Antibody mutations at the FAD-binding domain of cytochrome b5 reductase 2

The surface covered by this antibody Fv consists of several strands, their neighbouring loops and the start of a short helix. It belongs to the FAD-binding FR-type domain of NADH-cytochrome b5 reductase 2 from Coccidioides immitis.

Target sequence: QGWVDLKLAGIETLSHNVKRFRFEFPDSESVSGLHIASALLTKYKGPKDEKPTIRPYTPVSEEEQPGYLDLVVKQYPNGPMSTHLHNMAVGQQLSFKGPIPKYPWE

Starting antibody: VH: QVQLVQSGAEVKKPGASVKVSCKAFGYTINAHLLHWVRQAPGQGLEWVGWIFPAVEYPNYAQKFQGRVTMTRDTSISTAYMELSRLRSDDTAVYYCARDIQDGIALPIWGQGTMVTVSS VL: DIQMTQSPSSVSASVGDRVTIACRASESIRGRLNWYQQRPGKAPQLLIYAASTLESGVPSRFSGSGSGTDFTLTINSLQPEDFATYYCQQTKNDSSTFGGGTKLEIK

Predicted starting complex, target first:
């Protein structure tokens, strides 16, 4: 529904231009509710931007993972969100908006 | 491979609406931004907007705000662009295109849909 | 909206020539510029993104340069298949504007 600010809790360098970012939910009981290949939106407005940058990413964490989600992000040359992510420090926040959760089983 | 296949040509009168479809093959449509770009006969390319299909989140060029609606049906891997209150200068080939990632470029394009608006 | 001015609007050249096409933005776009080739009756094809990064499968005779407001596409040793229309595209601020195009014609 709305945008949720998640805190960057960890960064793992995988290669010269790929990193794994762990974002924690404000409530440790919260889960993403995402299935494999489900994508969500990220939002960031830099100090020189007139409008926010909005970009989709597919988390690599499992949908049942409580408390956080992980993104694996390749930095693209001059890519506004991928560059912002790669410049983030632990403790900073990023706004997320997820898709409607999969219909639950009976 | 990844492919975008669009609906066929349309002929419309001024004041009508048109809805163009774009079916995706070889990838999950909800994982990438999908752009719409048009090209009037003999003219250059004009960006109409993009949609993020997973949450049906559109972003329209200012010129089309209020006349364009972008939607999708993820169950059939299909996106739609509807343009209302058509004018003769809306006559164009309408392309859908998928971004590479981070919204930086459009490597994959549909074949285009000719929309003709004539009285 | 950011205006993109392409020049020249057309150019005549021979096979083997070096051709340079310019694209100027009305404000800094910080390298968020792409180049496309469009042959008659076909959809555009991506050549270069992020000002200078060559798309996979594009011949090395194509190169892009520039930053800020001024960008160029260079074709070294023009081939018969390169006669087409070329468009630049800016992608700053989650919106996009294309240049007016440059038609490259055989001399």
């Amino acid at each position: 529904q709305g945008w949720v600010d998640l805190k960057l809790a960890g960064i793992e360098t995988l290669s010269h231009n790929v990193k794994r970012f762990r974002f924690e939910f404000p409530d440790s009981e919260s889960v993403s509710g995402l299935h494999i290949a489900s994508a969500l939106l990220t939002k960031y407005k830099g100090p020189k931007d007139e409008k926010p940058t909005i970009r989709p990413y597919t988390p690599v964490s499992e949908e049942e993972q409580p408390g956080y989600l992980d993104l694996v992000v390749k930095q693209y040359p001059n890519g506004p969100m991928s560059t912002h992510l790669h410049n983030m420090a632990v403790g900073q926040q990023l706004s997320f908006k997820g898709p409607i959760p999969k219909y639950p089983w009976e | 491979q990844v492919q975008l296949v669009q609906s066929g040509a349309e002929v419309k009168k001024p004041g009508a609406s048109v809805k163009v479809s774009c079916k995706a093959f070889g990838y999950t449509i909800n994982a990438h931004l999908l752009h719409w770009v048009r090209q009037a006969p003999g003219q250059g390319l004009e960006w109409v907007g993009w949609i993020f299909p997973a949450v049906e989140y559109p972003n329209y060029a200012q010129k089309f705000q209020g006349r364009v609606t972008m939607t999708r049906d993820t169950s059939i891997s299909t996106a739609y662009m509807e343009l209302s209150r058509l004018r003769s200068d809306d006559t164009a080939v309408y392309y859908c295109a998928r971004d590479i990632q981070d919204g930086i470029a459009l490597p994959i394009w549909g074949q285009g849909t000719m929309v003709t608006v004539s009285s | 909206d950011i205006q993109m001015t392409q020049s020249p609007s057309s150019v005549s050249a021979s096979v083997g020539d070096r051709v340079t096409i310019a694209c100027r933005a009305s404000e800094s776009i910080r390298g968020r510029l792409n180049w496309y080739q469009q042959r008659p009756g076909k959809a555009p094809q991506l050549l270069i993104y992020a000002a200078s990064t060559l798309e996979s499968g594009v011949p090395s005779r194509f190169s892009g340069s520039g930053s800020g407001t001024d960008f160029t596409l260079t074709i070294n040793s023009l081939q018969p298949e390169d006669f087409a229309t070329y468009y630049c595209q800016q992608t700053k601020n989650d919106s996009s504007t294309f240049g007016g195009g440059t038609k490259l014609e055989i001399k």

Every structure and binding outcome here comes from a computed prediction, and none is measured. Residues are numbered sequentially along each chain, without an antibody numbering scheme.

At the start, heavy Leu33 and the CDR-H2 loop cover a largely hydrophobic patch around target Leu41, Ile54 and Pro56. Heavy Asp102 and light Asp94 form salt bridges with target Arg55, while CDR-H3 and the light chain meet the target segment from Tyr76 to Ser82. Each candidate is made from, and compared with, the best design so far, called the template.

1. In silico, mutating light Arg30 to Thr should leave affinity for the target about the same. This CDR-L1 arginine forms a salt bridge with target Asp49, whereas threonine only grazes target Asn78. The bridge appears to contribute little, as is common for charge pairs on surface loops. The template is unchanged.

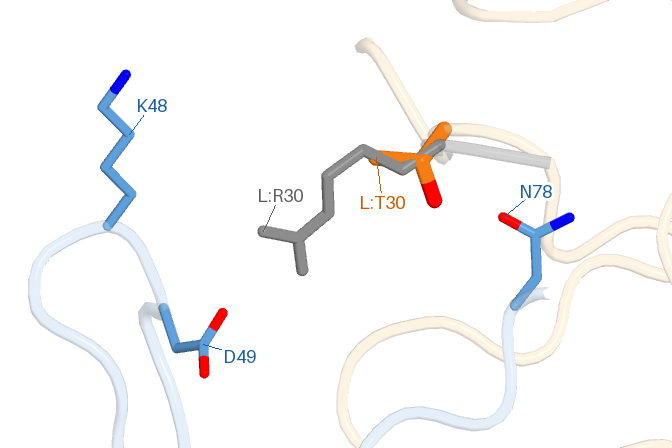
Light Arg30 to Thr, with the old side chain in gray, the new one in orange, and target Lys48, Asp49 and Asn78 in blue. Each close-up shows one of several predicted models, with close polar atoms joined by dashes; the text counts only contacts that most of the models share.

2. Under the mutations heavy Leu33 to Arg and heavy Asp102 to Arg, the interface is predicted to become far weaker. Leu33 in CDR-H1 rests on target Pro56, and Asp102 in CDR-H3 pairs with target Arg55 and hydrogen-bonds to target Met81 and Ser82. The candidate has no reliable bound model. Repulsion from Arg55 and a charge on the hydrophobic patch are both plausible causes, and neither mutation is kept.

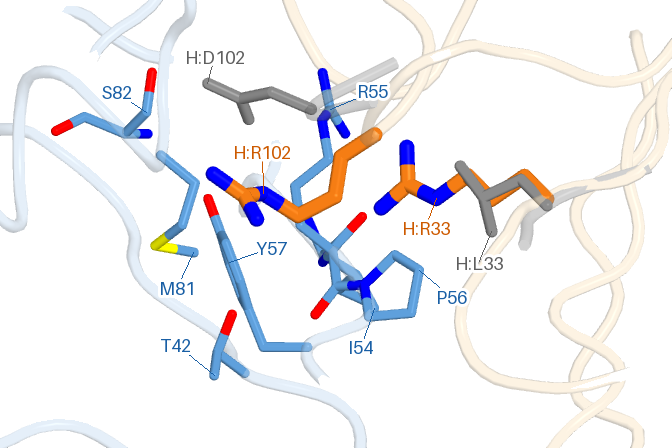
Heavy Leu33 to Arg and Asp102 to Arg, laid onto the template's pose, with target Arg55, Pro56, Met81 and Ser82.

3. Once heavy Asp102 is mutated to Gly, the antibody is expected to bind about as tightly as before. Glycine gives up the salt bridge and the helix contacts, but its backbone still bonds to target Arg55 and now also to target Pro56. The antibody shifts, bringing CDR-H2 against target Lys97, Gly98 and Pro99, which may offset the losses. The template retains Asp102.

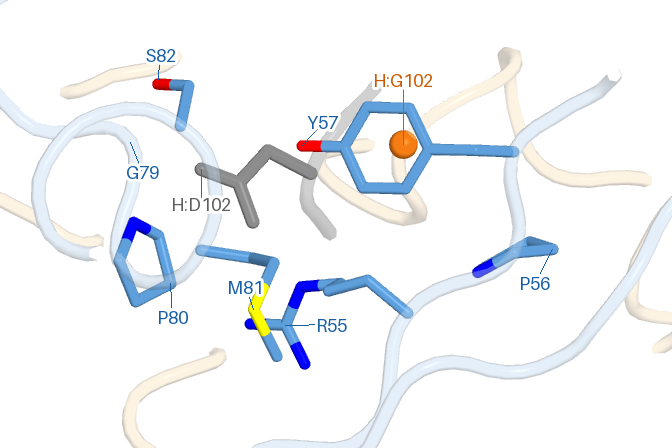
Heavy Asp102 to Gly, with target Arg55, Pro56, Met81 and Ser82.

4. Mutating heavy Leu33 to Phe and heavy Asp102 to Tyr is predicted to impair binding severely. The original residues contact target Pro56, Arg55 and the helix, but their replacements cannot be placed with confidence. Since glycine is tolerated at heavy 102, crowding by one or both rings seems a likelier cause than loss of the acid alone. The template stands.

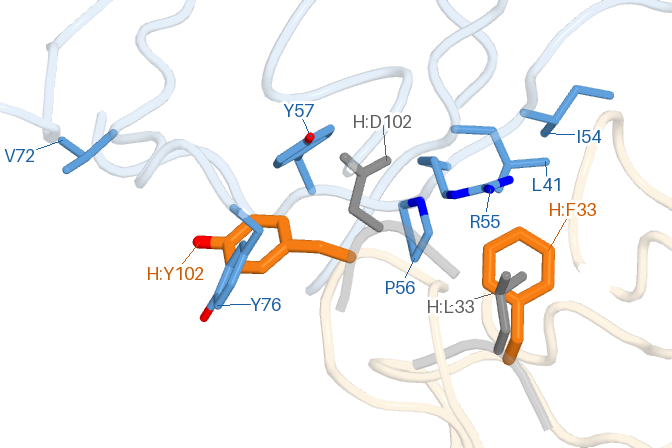
Heavy Leu33 to Phe and Asp102 to Tyr, with target Ile54, Arg55, Pro56 and Tyr76.

5. In silico, light Glu27 to His should not appreciably alter affinity. The CDR-L1 glutamate lies near another acid, target Glu50, and histidine removes that pairing without forming a lasting contact. The repulsion is presumably mild, perhaps because water screens it. Glu27 stays.

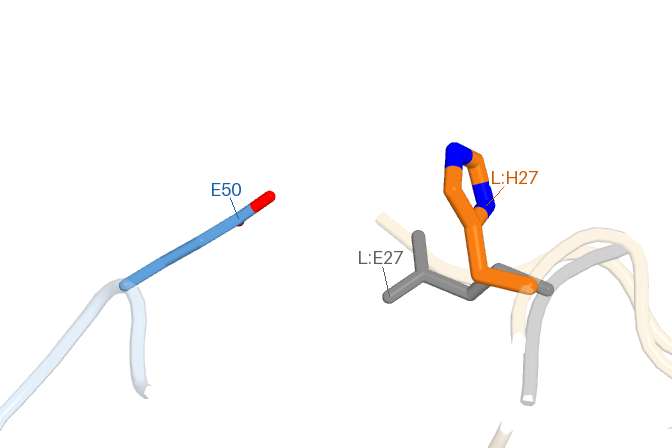
Light Glu27 to His, with target Glu50.

6. Under heavy Val55 to Leu and heavy Gly103 to Tyr, the modelled interface becomes far stronger. In CDR-H2, valine reaches only target Leu41, while the longer leucine also meets target Lys97 and Gly98. In CDR-H3, a glycine that skims target Arg55 gives way to a ring lying against target Tyr76, Pro77 and Gly79, as heavy Gln101 and Ile104 leave Tyr76. Broader packing is a likely explanation, although this candidate cannot divide the credit between the mutations. Both enter the template.

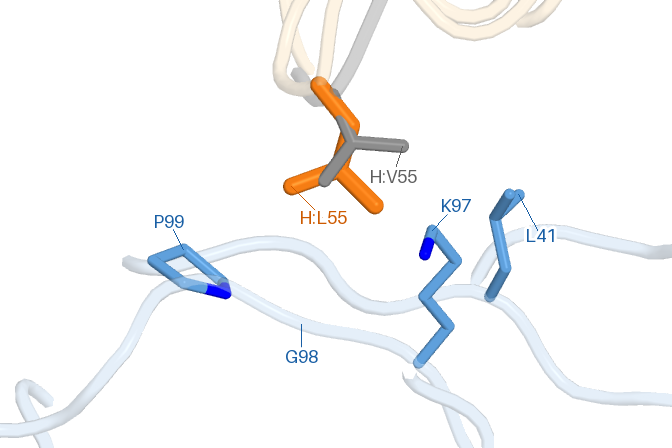
Heavy Val55 to Leu, with target Leu41, Lys97, Gly98 and Pro99.

7. Once heavy Ile104 to Val is introduced, the antibody is predicted to be a weaker binder. The CDR-H3 isoleucine lies against target Arg55, which valine, one carbon smaller, scarcely reaches. The salt bridge to Arg55 passes from heavy Asp102 to heavy Asp99, and heavy Trp50 loses its contact with target Ile54. The larger side chain may therefore both cover the arginine and steady the loop. The mutation is dropped.

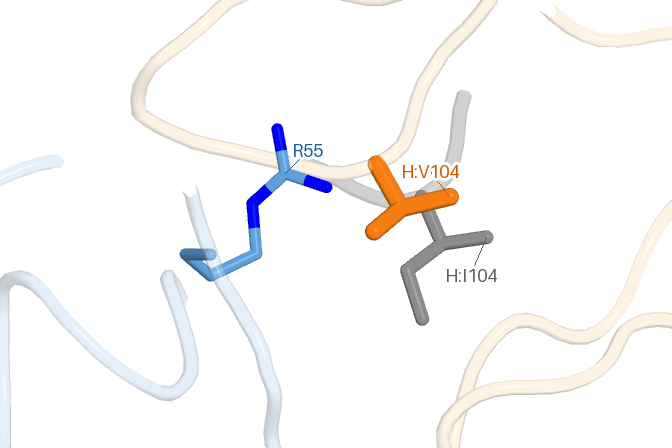
Heavy Ile104 to Val, with target Arg55.

8. Heavy Thr28 to Asn is expected to improve binding. Threonine at this CDR-H1 position has no consistent partner, and asparagine just brushes target Ala37. Elsewhere, heavy Gln101 regains target Tyr76, while light Asn93 loses target Glu50 and Lys51. These small changes do not clearly explain the gain. Asn28 joins the template.

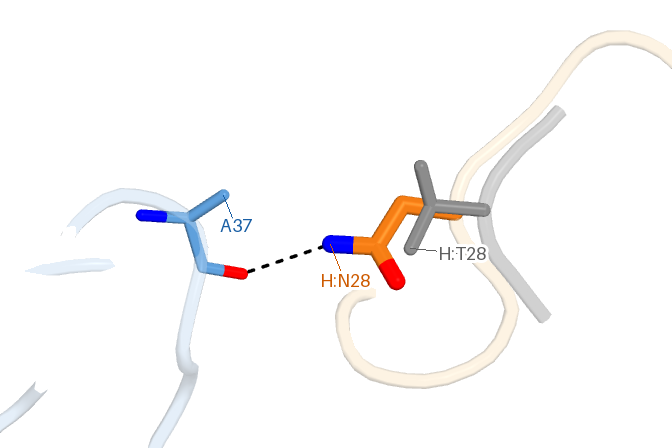
Heavy Thr28 to Asn, with target Ala37.

9. In silico, light Asp94 to Glu should leave affinity much as it is. In CDR-L3, either acid rests on target Thr53 and pairs with target Arg55, although glutamate loses the hydrogen bond to the backbone of target Ile54. Heavy Tyr103 also trades contacts along the target's Tyr76 loop for one with Arg55. The preserved charge pair may be why the extra length is tolerated. Asp94 remains.

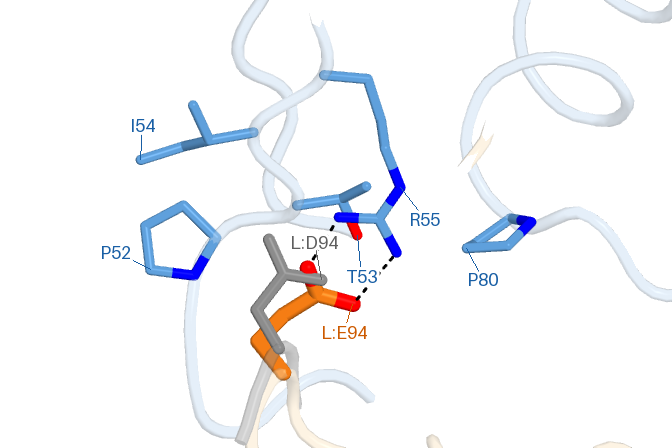
Light Asp94 to Glu, with target Thr53, Ile54 and Arg55.

10. Under heavy Leu55 to Ile and heavy Tyr57 to Arg, the computed interface becomes far weaker. Isoleucine keeps most of leucine's contacts, losing only target Pro99. The CDR-H2 tyrosine, however, fits against target Trp3, Leu41, Ile54 and Lys97, which arginine merely grazes. Replacing a ring with a positive charge beside hydrophobic residues and a lysine looks the likelier cause, though it is not tested alone. Neither mutation is kept.

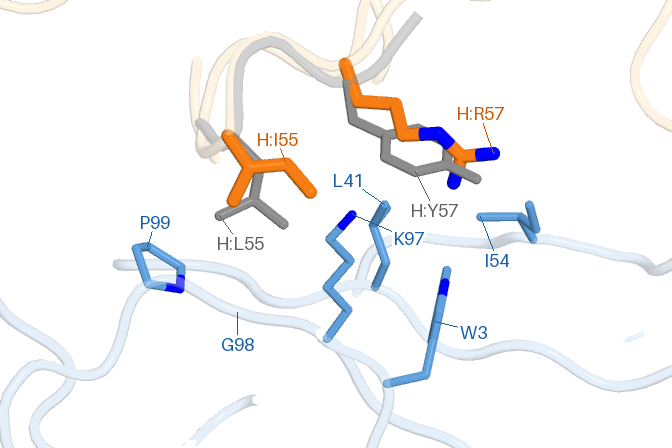
Heavy Leu55 to Ile and Tyr57 to Arg, with target Trp3, Leu41, Ile54, Lys97 and Pro99.

11. Once heavy Ala31 becomes Leu, the antibody is expected to bind more weakly. The CDR-H1 alanine lightly touches target Ala39, Pro56 and Thr58, whereas leucine presses on target Ser38. Meanwhile, heavy Gln101 and Tyr103 lose their packing with target Tyr76, and heavy Asp99 replaces Asp102 in the salt bridge to target Arg55. The added bulk seems to gain a local contact at the cost of disturbing CDR-H3. The template keeps Ala31.

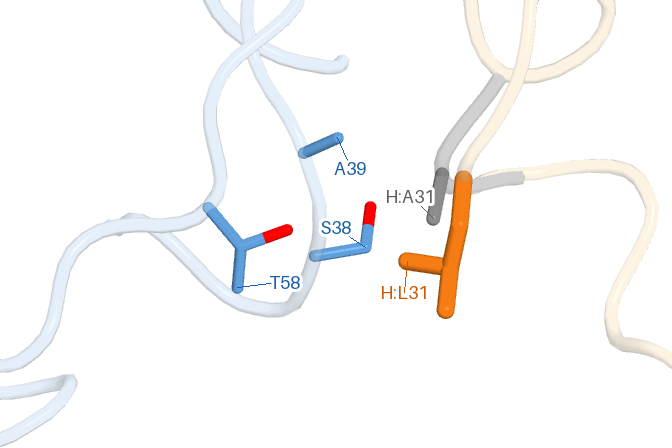
Heavy Ala31 to Leu, with target Ser38, Ala39 and Thr58.

12. Heavy Tyr103 to Ser is predicted to make little difference to binding. Tyrosine covers target Tyr76, Pro77 and Gly79 and bonds to the Pro77 backbone, while serine holds no stable contact. New packing of heavy Ile100 on target Tyr76 and heavy Ile104 on target Arg55 may compensate. This hints that heavy Leu55 matters more than the ring in candidate 6, although simply replacing the flexible glycine could also help. Tyr103 stays.

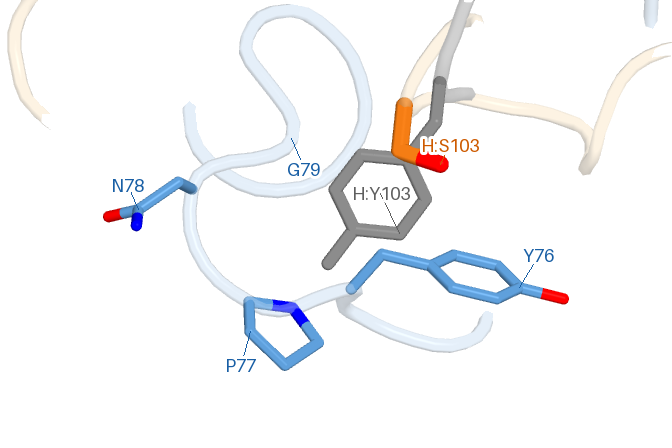
Heavy Tyr103 to Ser, with target Tyr76, Pro77, Asn78 and Gly79.

13. In silico, heavy Ile104 to Leu should raise affinity for the target. In the present template, isoleucine makes only glancing contact with target Arg55, whereas leucine settles against it. The two residues are the same size, so branching farther from the backbone probably gives a better fit to the long arginine side chain. That reading also agrees with the predicted loss for the shorter valine. Leu104 is carried forward.

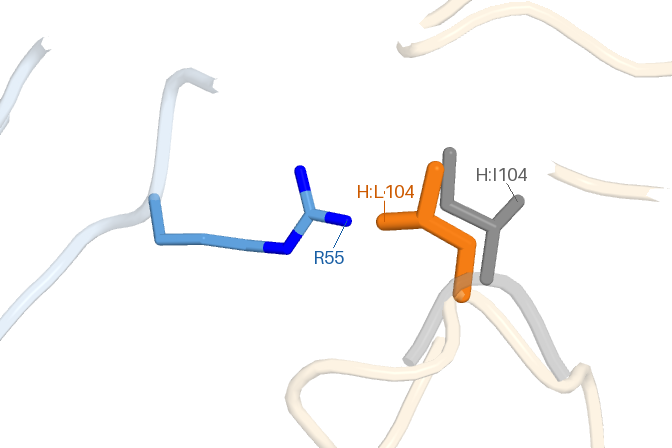
Heavy Ile104 to Leu, with target Arg55.

14. Under heavy Leu33 to Asn and light Arg32 to His, the interface is predicted to become weaker. Polar asparagine retains little of leucine's contact with target Pro56. In CDR-L1, histidine preserves the packing on target Pro80 and adds a hydrogen bond to the backbone of target Asn78. The contacts point to lost hydrophobic cover over Pro56, but the two effects cannot be separated. The template is unchanged.

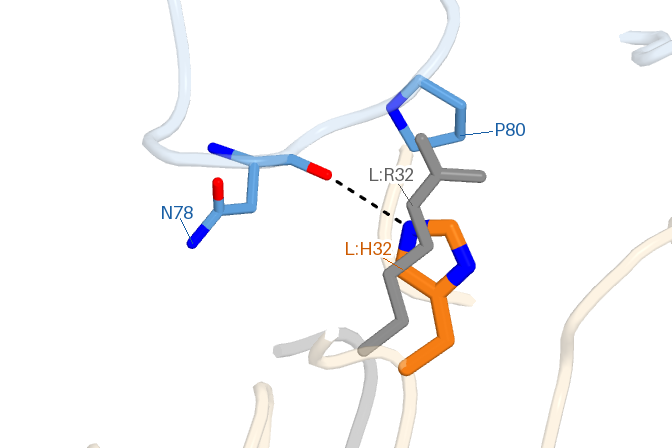
Light Arg32 to His, with target Asn78 and Pro80.

15. Once heavy Tyr57 to Ile and heavy Asp102 to Ile are introduced, the antibody is modelled as a far weaker binder. No dependable bound arrangement emerges, so only the old contacts offer clues. Isoleucine may be unable to span target Trp3, Leu41, Ile54 and Lys97 as tyrosine does, and its side chain cannot reproduce aspartate's polar bonds to target Arg55, Met81 and Ser82. Both mutations are set aside.

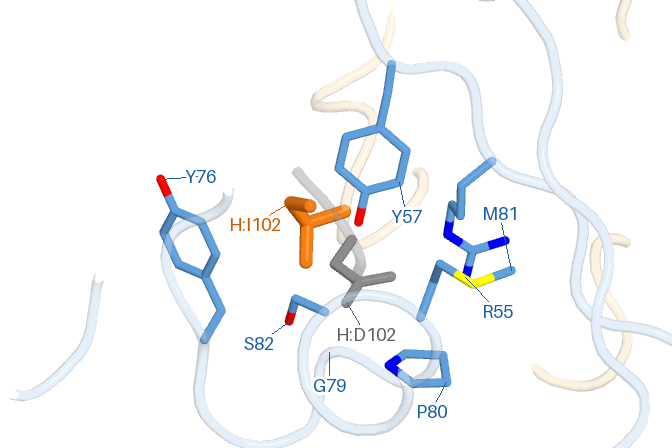
Heavy Asp102 to Ile, with target Arg55, Gly79, Met81 and Ser82.

16. Heavy Tyr103 to Asn is expected to have little effect on binding. Asparagine loses the ring's packing but keeps the hydrogen bond to the backbone of target Pro77. Light Gly31 and Ala50 gain backbone hydrogen bonds to target Asn78, and Ala50 also meets Pro77. As with serine, other antibody residues appear to make up for the missing ring. The template retains Tyr103.

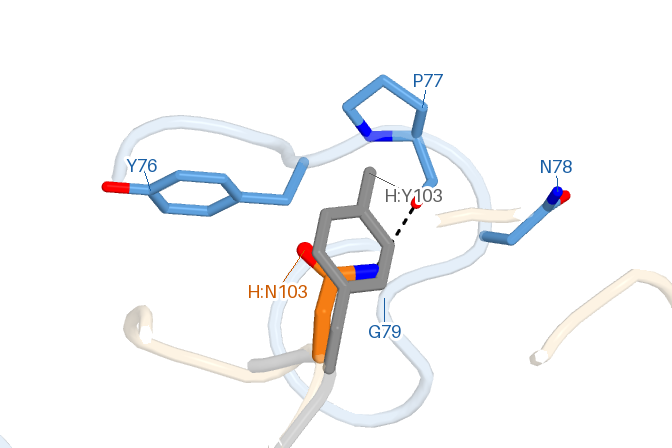
Heavy Tyr103 to Asn, with target Tyr76, Pro77, Asn78 and Gly79.

The best design overall is candidate 13, which carries heavy Thr28 to Asn, Val55 to Leu, Gly103 to Tyr and Ile104 to Leu, with the light chain unchanged. Its interface is modelled with confidence, and it is predicted to bind far better than the starting antibody.

Final antibody: VH: QVQLVQSGAEVKKPGASVKVSCKAFGYNINAHLLHWVRQAPGQGLEWVGWIFPALEYPNYAQKFQGRVTMTRDTSISTAYMELSRLRSDDTAVYYCARDIQDYLALPIWGQGTMVTVSS VL: DIQMTQSPSSVSASVGDRVTIACRASESIRGRLNWYQQRPGKAPQLLIYAASTLESGVPSRFSGSGSGTDFTLTINSLQPEDFATYYCQQTKNDSSTFGGGTKLEIK

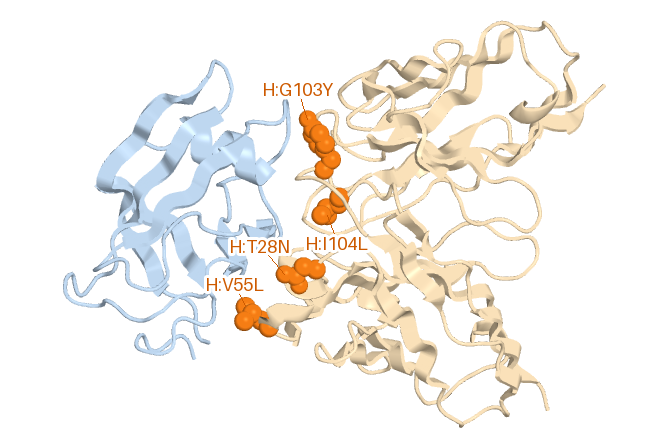
The final complex, with the target in pale blue, the antibody in pale orange, and side chains that differ from the start as orange spheres.

Over the target's strands, the predictions favor broad hydrophobic and aromatic cover. Heavy Leu33 lies on target Pro56, and heavy Leu55 and Tyr57 extend from target Leu41 to Lys97. Heavy Trp50 and Phe52 complete this patch, although neither is varied. At target Arg55, the favored arrangement has leucine at heavy 104 and acids at heavy 102 and light 94, with glycine tolerated at the former and glutamate at the latter. Asparagine is favored at heavy 28 for unclear reasons. Heavy 103 accepts tyrosine, serine or asparagine, and the charges at light 27 and 30 each appear dispensable.

The predictions argue against shortening heavy 104 to valine or enlarging heavy 31 to leucine. On the less direct evidence of paired mutations, they also disfavor polar or aromatic replacements for heavy Leu33, loss of the ring at heavy 57, and bulky or positively charged side chains at heavy 102.